# A nanobody against a Sutterella gp18 domain protein

Let's begin with a methionine, the very first residue of our target. It offers a binder both a flexible, greasy side chain and a stretch of strand backbone to pair with. The target is a Sutterella protein containing a cyanophage baseplate Pam3 plug gp18 domain. Nothing here has been measured: every structure and every effect on binding is a prediction.

Here is the target: MIRIPLQTLPNQEFSIVLDGQNCVINLRQMGGFLYLTLTADEVKICDSHVCRTMSPIPVWNTPDFAGRLFFLDSGGKSASPQYDALGDRFTLNYATEEEWRALTA

And here is the starting nanobody: EVQLVESGGGLVQPGGSLRLSCAASGVTSDIPLQGWFRQAPGKGREFVATHPNLFGYLRTNYADSVKGRFTISRDNAGNSVYLQMNSLRAEDTAVYYCLFLGWRDYPGSGSSDYWGQGTQVTVSS

Folding the sequences together gives this model.
């Protein structure tokens, strides 16, 4: 699995290669919610998905994205990810579909 | 490099018990998942039990065929994982493999799943 480095910013966008796919991840804080947009190989996988801890992104397996993104709260409190603790308390992680199935068996 | 060594396999009668151990060396970071898989002769590798270590979000999982009979556990340091096998049956006969699923340093740095060499469990009268 991969821990994706994040900046502690209310808005950020970056490119990353995940399992051979060229992905663009956009994170945007709006009020009390963090939203994620994922594009993989120029295909939009999700648009403004509300981020929760241990919630898979995408929710369902798709041939257009090989795996799942998911947030963790390293404080163990199942709090919703917030911009002011990204990359520290709140980590964004990537699992391949095989890794995700092993985690959630 | 992470290396895993299983032990505790052997020959046991039906209804007996065994305790498998998996010792890791070269572990340099936290391990988000540890588990046990098995492979019977002429069959694919199958899931037995998993112990996720993701801040309590996920719980231990068991294959239906072993639920209530097998218990996965680990030491506090996370360098060893165990499988307590009770009420053993002939169909539990297999090579048992431990799995550590770790973190990759880079997206392209290859796999972070580590497997042991396996330990044979034979349940026979």
């Amino acid at each position: 699995m991969i821990r994706i480095p994040l900046q502690t910013l209310p808005n950020q966008e970056f490119s990353i290669v995940l399992d051979g796919q060229n992905c663009v991840i956009n994170l945007r804080q709006m009020g009390g919610f963090l939203y994620l947009t994922l594009t993989a190989d120029e295909v939009k996988i999700c648009d403004s998905h509300v981020c929760r801890t241990m919630s898979p992104i995408p929710v369902w397996n798709t041939p257009d994205f090989a795996g799942r993104l998911f947030f963790l709260d390293s404080g163990g409190k199942s709090a919703s990810p917030q911009y002011d603790a990204l990359g520290d308390r709140f980590t964004l992680n990537y699992a391949t579909e095989e890794e995700w199935r092993a985690l959630t068996a | 490099e992470v290396q895993l060594v299983e032990s505790g396999g052997g020959l046991v009668q039906p209804g007996g018990s065994l305790r498998l151990s998996c010792a890791a060396s070269g572990v340099t970071s936290d391990i988000p998942l540890q588990g046990w898989f098995r492979q019977a002769p002429g069959k694919g590798r199958e899931f037995v039990a998993t112990h996720p270590n993701l801040f309590g979000y996920l719980r231990t999982n068991y294959a239906d065929s072993v639920k209530g009979r097998f218990t996965i556990s680990r030491d506090n340091a996370g360098n060893s994982v165990y499988l307590q096998m009770n009420s053993l049956r002939a169909e539990d006969t297999a090579v048992y493999y431990c799995l550590f699923l770790g973190w990759r340093d880079y997206p392209g740095s290859g796999s972070s799943d580590y497997w042991g060499q396996g330990t044979q469990v034979t349940v026979s009268s």

Numbering is sequential along each chain, with no antibody scheme. At the start, the binder's CDR3 runs along target M1, I2 and R3, CDR2 lies against target M54 and L72, and CDR1 reaches both M1 and the target's final helix. Each design is built on the current lead and compared with it.

## 1. D30R/Y57F/L58G

We make three substitutions in the starting binder. D30 forms a salt bridge with target R3, and L58 rests on target M54 and L103. Y57 lies against target T53, M54, L72 and S78 and hydrogen-bonds to the backbone of D73 and S78.

Bottom line on the trio: poorer predicted binding. The pose shifts, R30 finds no steady partner, G58 only grazes target L103, and F57 moves toward target W100, L103 and T104. Losing a charge pair, a hydroxyl and a hydrophobic side chain could each hurt, but we cannot separate them.

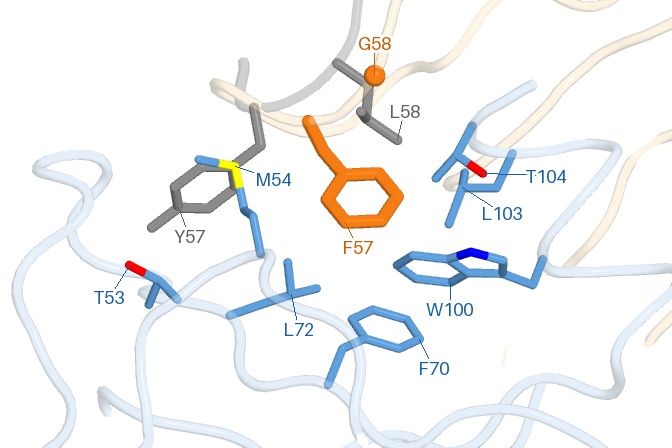
Y57F and L58G near target T53, M54, L72 and L103, with old side chains gray, new ones orange and target residues blue. The close-ups each come from a single predicted structure, whose polar contacts are dashed; some don't hold up in repeat predictions, and the text doesn't count them.

## 2. Y57E

Now the same binder tyrosine, with its ring packing and backbone hydrogen bonds, changes alone.

The binding outlook for Y57E is likely negative. Glutamate still reaches target T53, M54, L72 and the D73 backbone, but loses S78, and binder L54 comes off target L103. A charged side chain is probably a poor replacement for a ring on this partly hydrophobic surface.

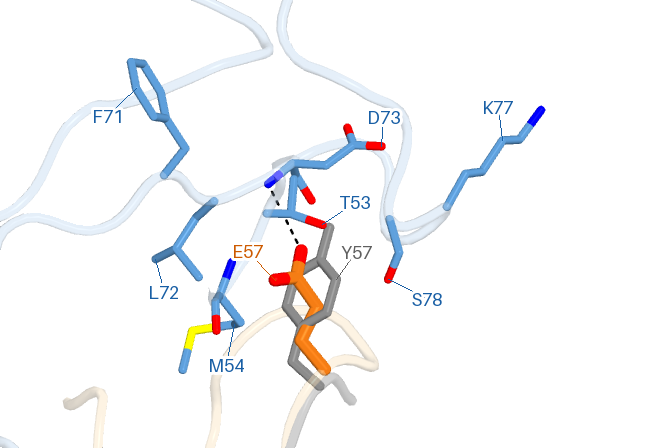
Y57E with target T53, M54, L72, D73 and S78.

## 3. W103F

In CDR3, binder W103 sits against target M1, I2, R3 and N93.

What is modeled here is W103F, and it appears to enhance binding. The smaller ring gives up I2 but reaches target F70 and L72. Binder R104 and Y106 gain backbone hydrogen bonds with target R3, although the D30 salt bridge and the Y57 bond to S78 drop out. Less bulk may let the loop settle closer to the target strand. This becomes the current lead.

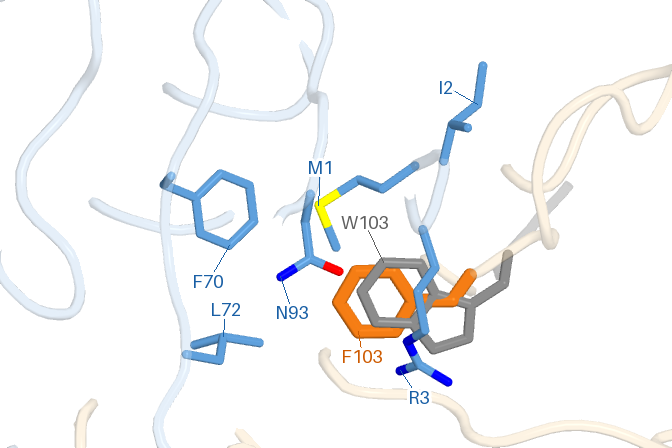
W103F among target M1, I2, R3, F70, L72 and N93.

## 4. Y106I

Binder Y106 covers target I2 and I16, pairs its backbone with R3 and hydrogen-bonds to the backbone of V17.

The bottom line on Y106I is weaker predicted binding. Isoleucine makes no lasting contact, and binder F103 also loses target F70 and L72. Hydrophobicity alone is evidently not enough: a short side chain that branches near the backbone may lack the reach or shape needed here.

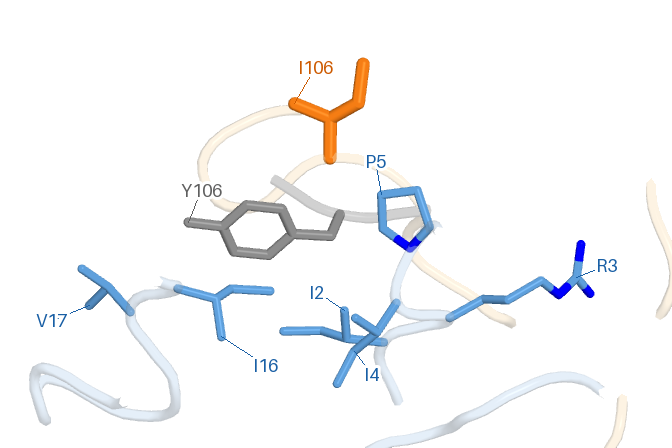
Y106I beside target I2, R3, I16 and V17.

## 5. Q34M/L101I/F103L

Binder Q34 has no steady target contact, L101 touches target M1 and E99, and F103 touches M1, R3, F70, L72 and N93.

The predicted outlook for this combination is positive. M34 stays off the target, I101 keeps the same partners, and L103 concentrates on target M1, I2 and R3. Leucine may fit the strand more neatly, but any of the three substitutions could be responsible. All three go into the current lead.

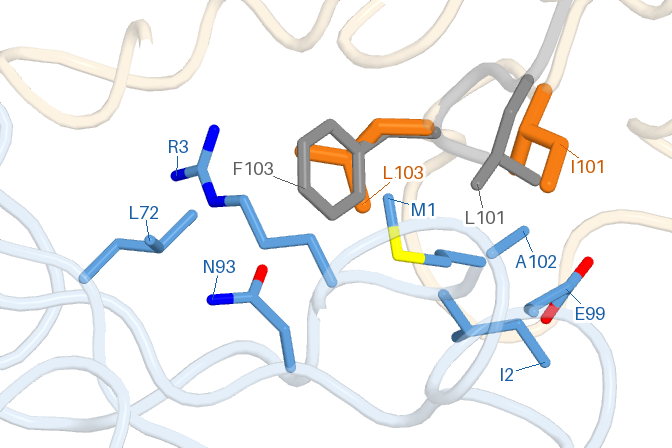
F103L and L101I with target M1, I2, R3 and E99.

## 6. T50D

Binder T50, in CDR2, hydrogen-bonds to the backbone of target A102 in the final helix.

When T50D is modeled, it appears to impair binding severely. No reliable pose emerges, so we have no new contacts to inspect. Chemistry suggests a reason: threonine can donate a hydrogen bond, whereas charged aspartate cannot, and the carbonyl-rich end of a helix is unwelcoming to negative charge.

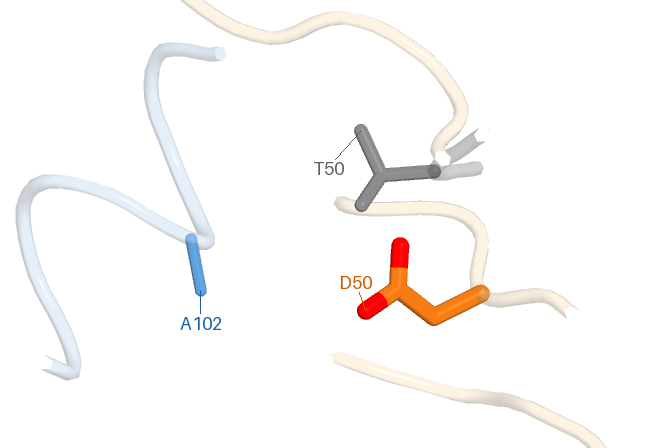
T50D next to target A102.

## 7. I101D/Y106T/S112T

Binder I101 touches target M1 and E99, Y106 lies along I2, R3, I16 and V17, and S112 hydrogen-bonds to the M1 backbone.

Bottom line on these three: far poorer predicted binding. The complex cannot be placed with confidence. An acid near target E99 and another short, branched residue at binder position 106 are both plausible causes, though neither is tested alone here.

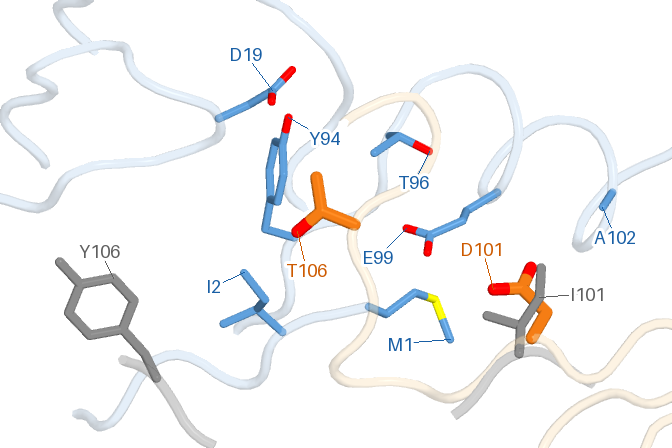
Y106T and I101D laid onto the current lead's pose, near target M1, I2 and E99.

## 8. D113K

Binder D113 rests against target E99, putting two negative charges close together.

For D113K, the binding outlook is likely neutral. Lysine forms a salt bridge with target E98, while binder S112 and Y57 gain hydrogen bonds to target E99 and T53. Why so little effect? Perhaps water weakens these charge interactions. An attractive new contact need not improve a design, and the current lead keeps D113.

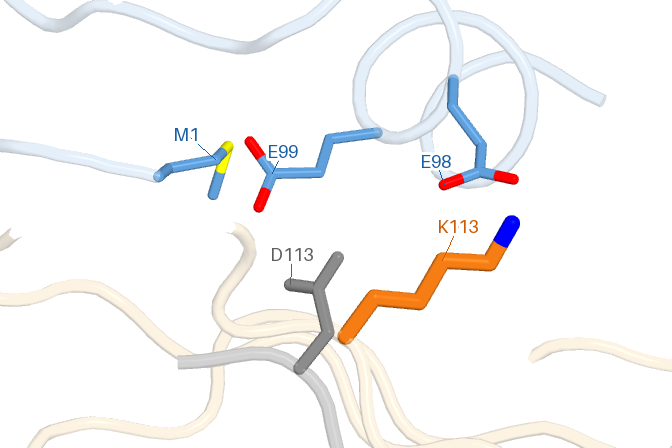
D113K near target M1, E98 and E99.

## 9. L33F

In CDR1, binder L33 leans on target A102 and L103.

Modeling L33F appears to leave binding essentially unaffected. Phenylalanine touches the same two residues, so this helix surface seems to accept either hydrophobic side chain without rewarding the extra size. We keep leucine.

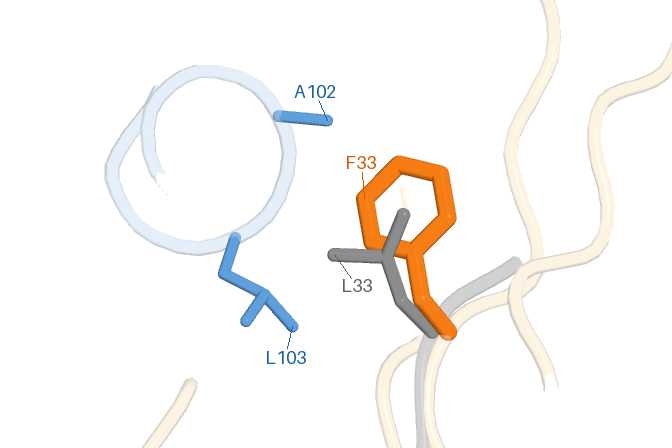
L33F against target A102 and L103.

## 10. Y106M

We return to binder Y106, which covers target I2 and I16 and bonds to the backbone of R3 and V17.

The bottom line on Y106M: predicted binding is about the same. Methionine loses the V17 bond but preserves the packing and the backbone pairing with R3. Set beside isoleucine, this suggests that reach and shape matter more than the ring or its hydroxyl. Tyrosine stays.

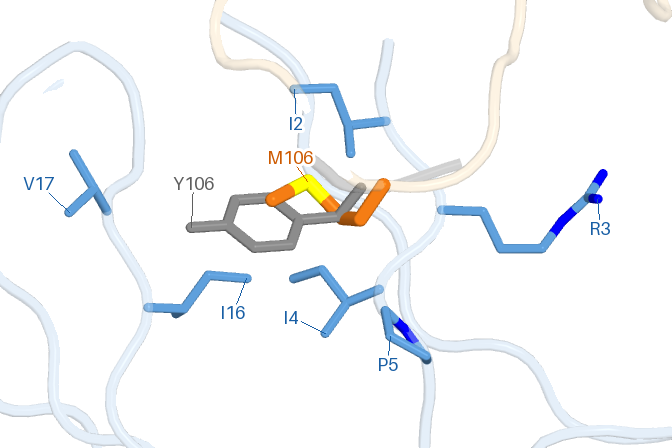
Y106M with target I2, R3, I16 and V17.

## 11. L103E

The binder's L103 nestles against target M1, I2 and R3.

The predicted outlook for L103E is strongly negative. Glutamate merely brushes target M1 and N93. Binder Y106 loses I2 and its bonds to R3 and V17, while P107 moves onto I2 and I16. Even with target R3 nearby, this spot seems to need a nonpolar side chain to hold the loop in place.

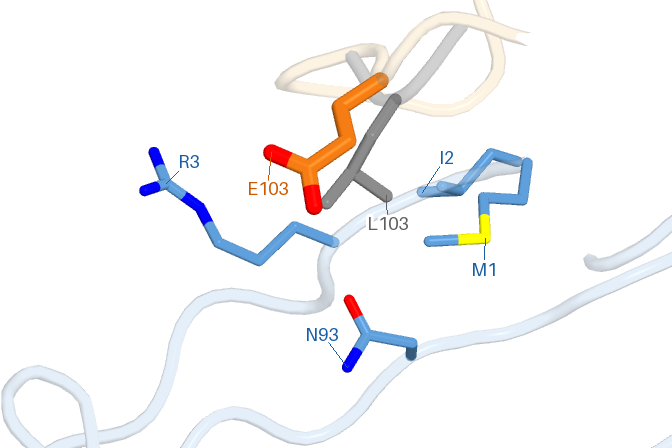
L103E beside target M1, I2, R3 and N93.

## 12. G102D/R104G/D113V

Binder G102 pairs its backbone with target M1, R104 does so with M1 and R3, and D113 sits by target E99.

In the model, this set appears to impair binding greatly. No dependable pose is found. Adding a side chain at 102 could crowd the strand pairing, and glycine at 104 could loosen it, but the three effects remain entangled.

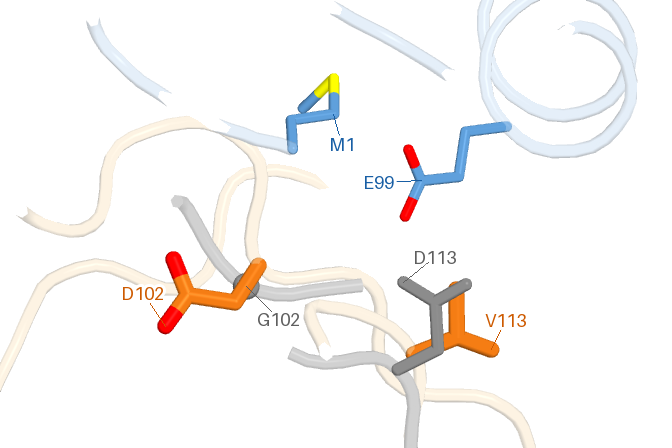
D113V and G102D laid onto the current lead's pose, near target M1 and E99.

## 13. P32W/Y57S/D113N

In the current lead, binder P32 touches target M1, Y57 rests on target M54, and D113 adjoins target E99.

Bottom line for this group: much poorer predicted binding. W32 still touches M1 and N113 hydrogen-bonds to E99, but S57 only skims M54, L72 and S78. Losing the tyrosine ring is a reasonable suspect given Y57E, although the bulky tryptophan may also contribute.

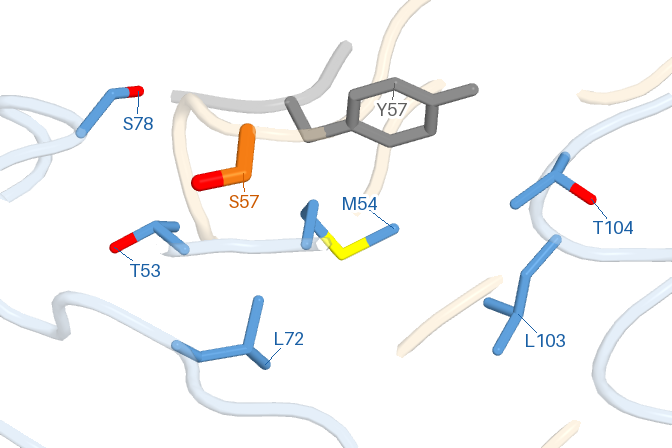
Y57S near target T53, M54, L72 and S78.

## 14. P52G

Binder P52, in CDR2, has no consistent contact with the target.

The binding outlook for P52G is likely negative. Glycine makes none either, so contacts do not explain the result. Proline may stiffen the loop that presents binder F55, Y57 and L58.

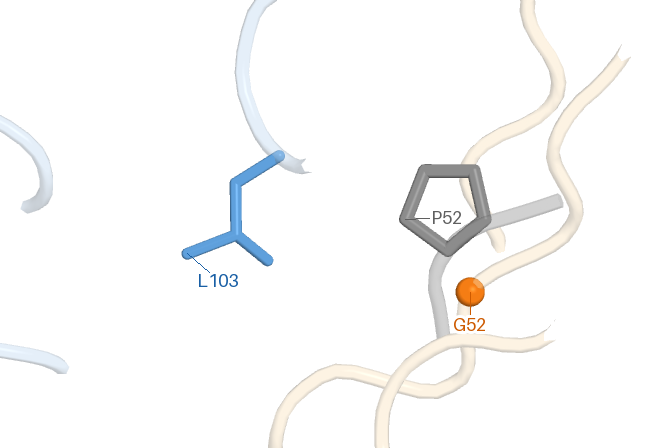
P52G with target L103.

## 15. P32I

This time binder P32, which touches target M1, changes on its own.

What is modeled is P32I, and it appears to strengthen binding. Isoleucine also sits on M1, and binder L103 gains contact with target N93. A fuller aliphatic side chain may enclose the methionine better, or removing proline may let CDR1 adjust. I32 joins the current lead.

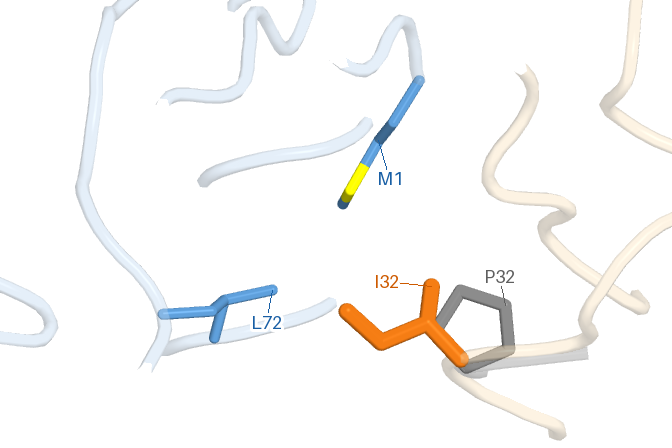
P32I beside target M1 and L72.

## 16. D113E

Binder D113 still lies against the like-charged target E99.

The bottom line on D113E is poorer predicted binding. The charges remain close, and although binder S112 gains a hydrogen bond to E99, the design is worse overall. The longer acid may aggravate the repulsion, even though reversing the charge brought no clear benefit.

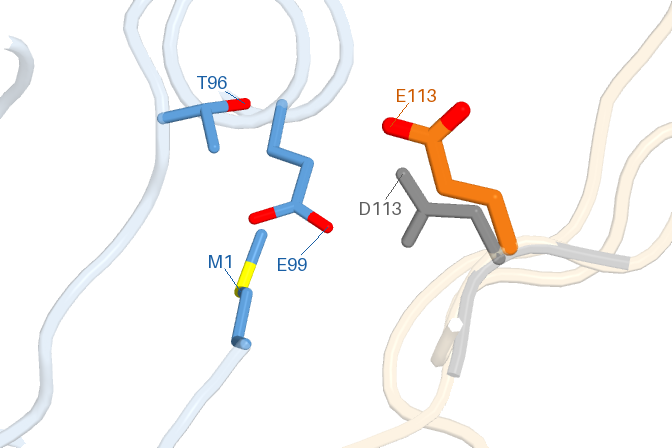
D113E near target M1, T96 and E99.

## 17. I101D/L103F/D113S

Binder I101 touches target M1 and E99, L103 touches M1, I2, R3 and N93, and D113 faces E99.

The predicted outlook for these substitutions is negative. S113 hydrogen-bonds to E99, but D101 puts another acid beside it. F103 trades target I2 for L72, binder F37 gains target A102, and binder Y106 loses target P5. Both designs containing I101D fare worse, which casts suspicion on it without isolating it.

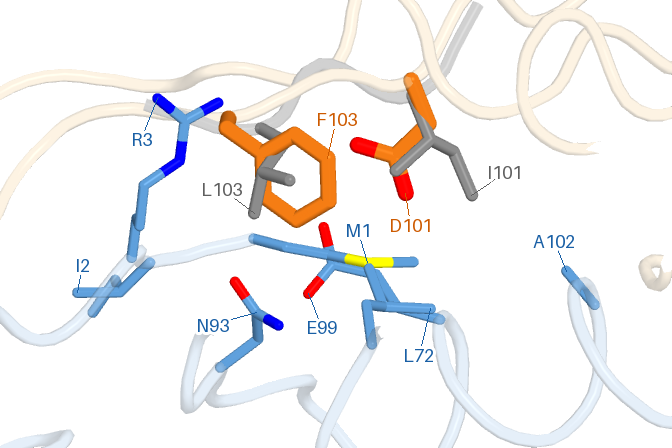
L103F and I101D with target M1, I2, R3, L72 and E99.

## 18. I32M

Binder I32 rests against target M1.

As modeled, I32M appears to leave binding roughly unchanged. Methionine extends to target L72 and L103 as well as M1. The wider reach may be offset by the cost of ordering a flexible side chain, and isoleucine stays.

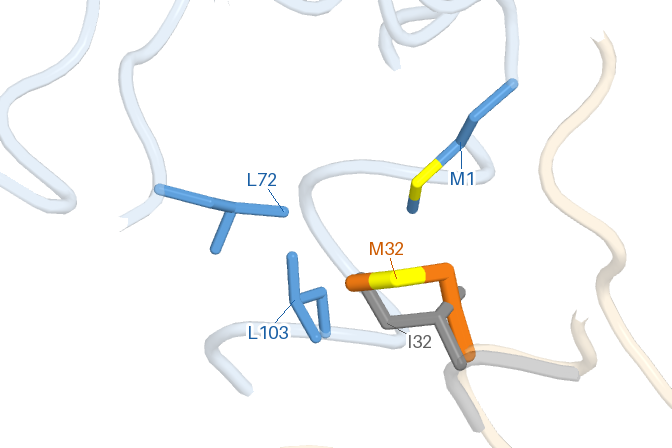
I32M among target M1, L72 and L103.

## What this target wants

The best design overall is design 15, which carries P32I/Q34M/L101I/W103L relative to the start. Its interface is modeled with confidence, and its predicted binding is far better than that of the starting nanobody.

Here is its sequence: EVQLVESGGGLVQPGGSLRLSCAASGVTSDIILMGWFRQAPGKGREFVATHPNLFGYLRTNYADSVKGRFTISRDNAGNSVYLQMNSLRAEDTAVYYCLFIGLRDYPGSGSSDYWGQGTQVTVSS

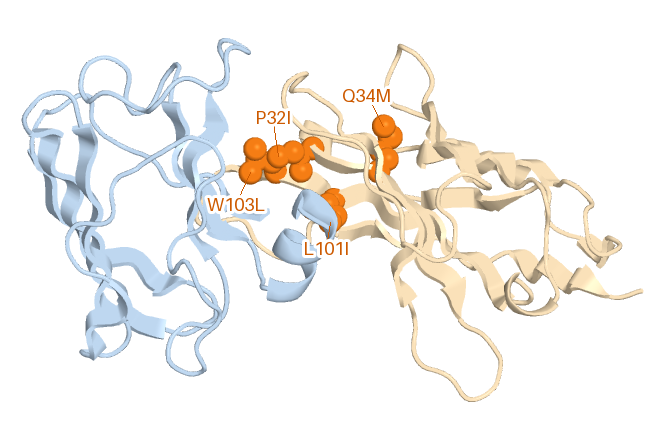
The whole final complex, with the target pale blue, the binder pale orange and side chains that differ from the start as orange spheres.

Above all, the predictions favor a binder that surrounds target M1 and pairs with the strand it begins. Binder I32, I101 and L103 supply medium-sized hydrophobic side chains, with methionine equally acceptable at 32. G102, R104 and Y106 supply backbone pairing, and S112 bonds to the M1 backbone. Position 106 does well with tyrosine or methionine reaching target I2 and I16. Binder D30 and D105 form salt bridges with target R3, though neither was tested alone.

On the other side of the site, the predictions favor tyrosine at binder position 57 near target M54 and L72, leucine or phenylalanine at 33 against the helix, threonine at 50 to bond with target A102, and proline at 52.

They argue against acids at binder positions 50, 57 and 103, glutamate at 113 and, less certainly, aspartate at 101. They also disfavor isoleucine at 106 and glycine at 52, and offer no clear reward for a salt bridge to target E98.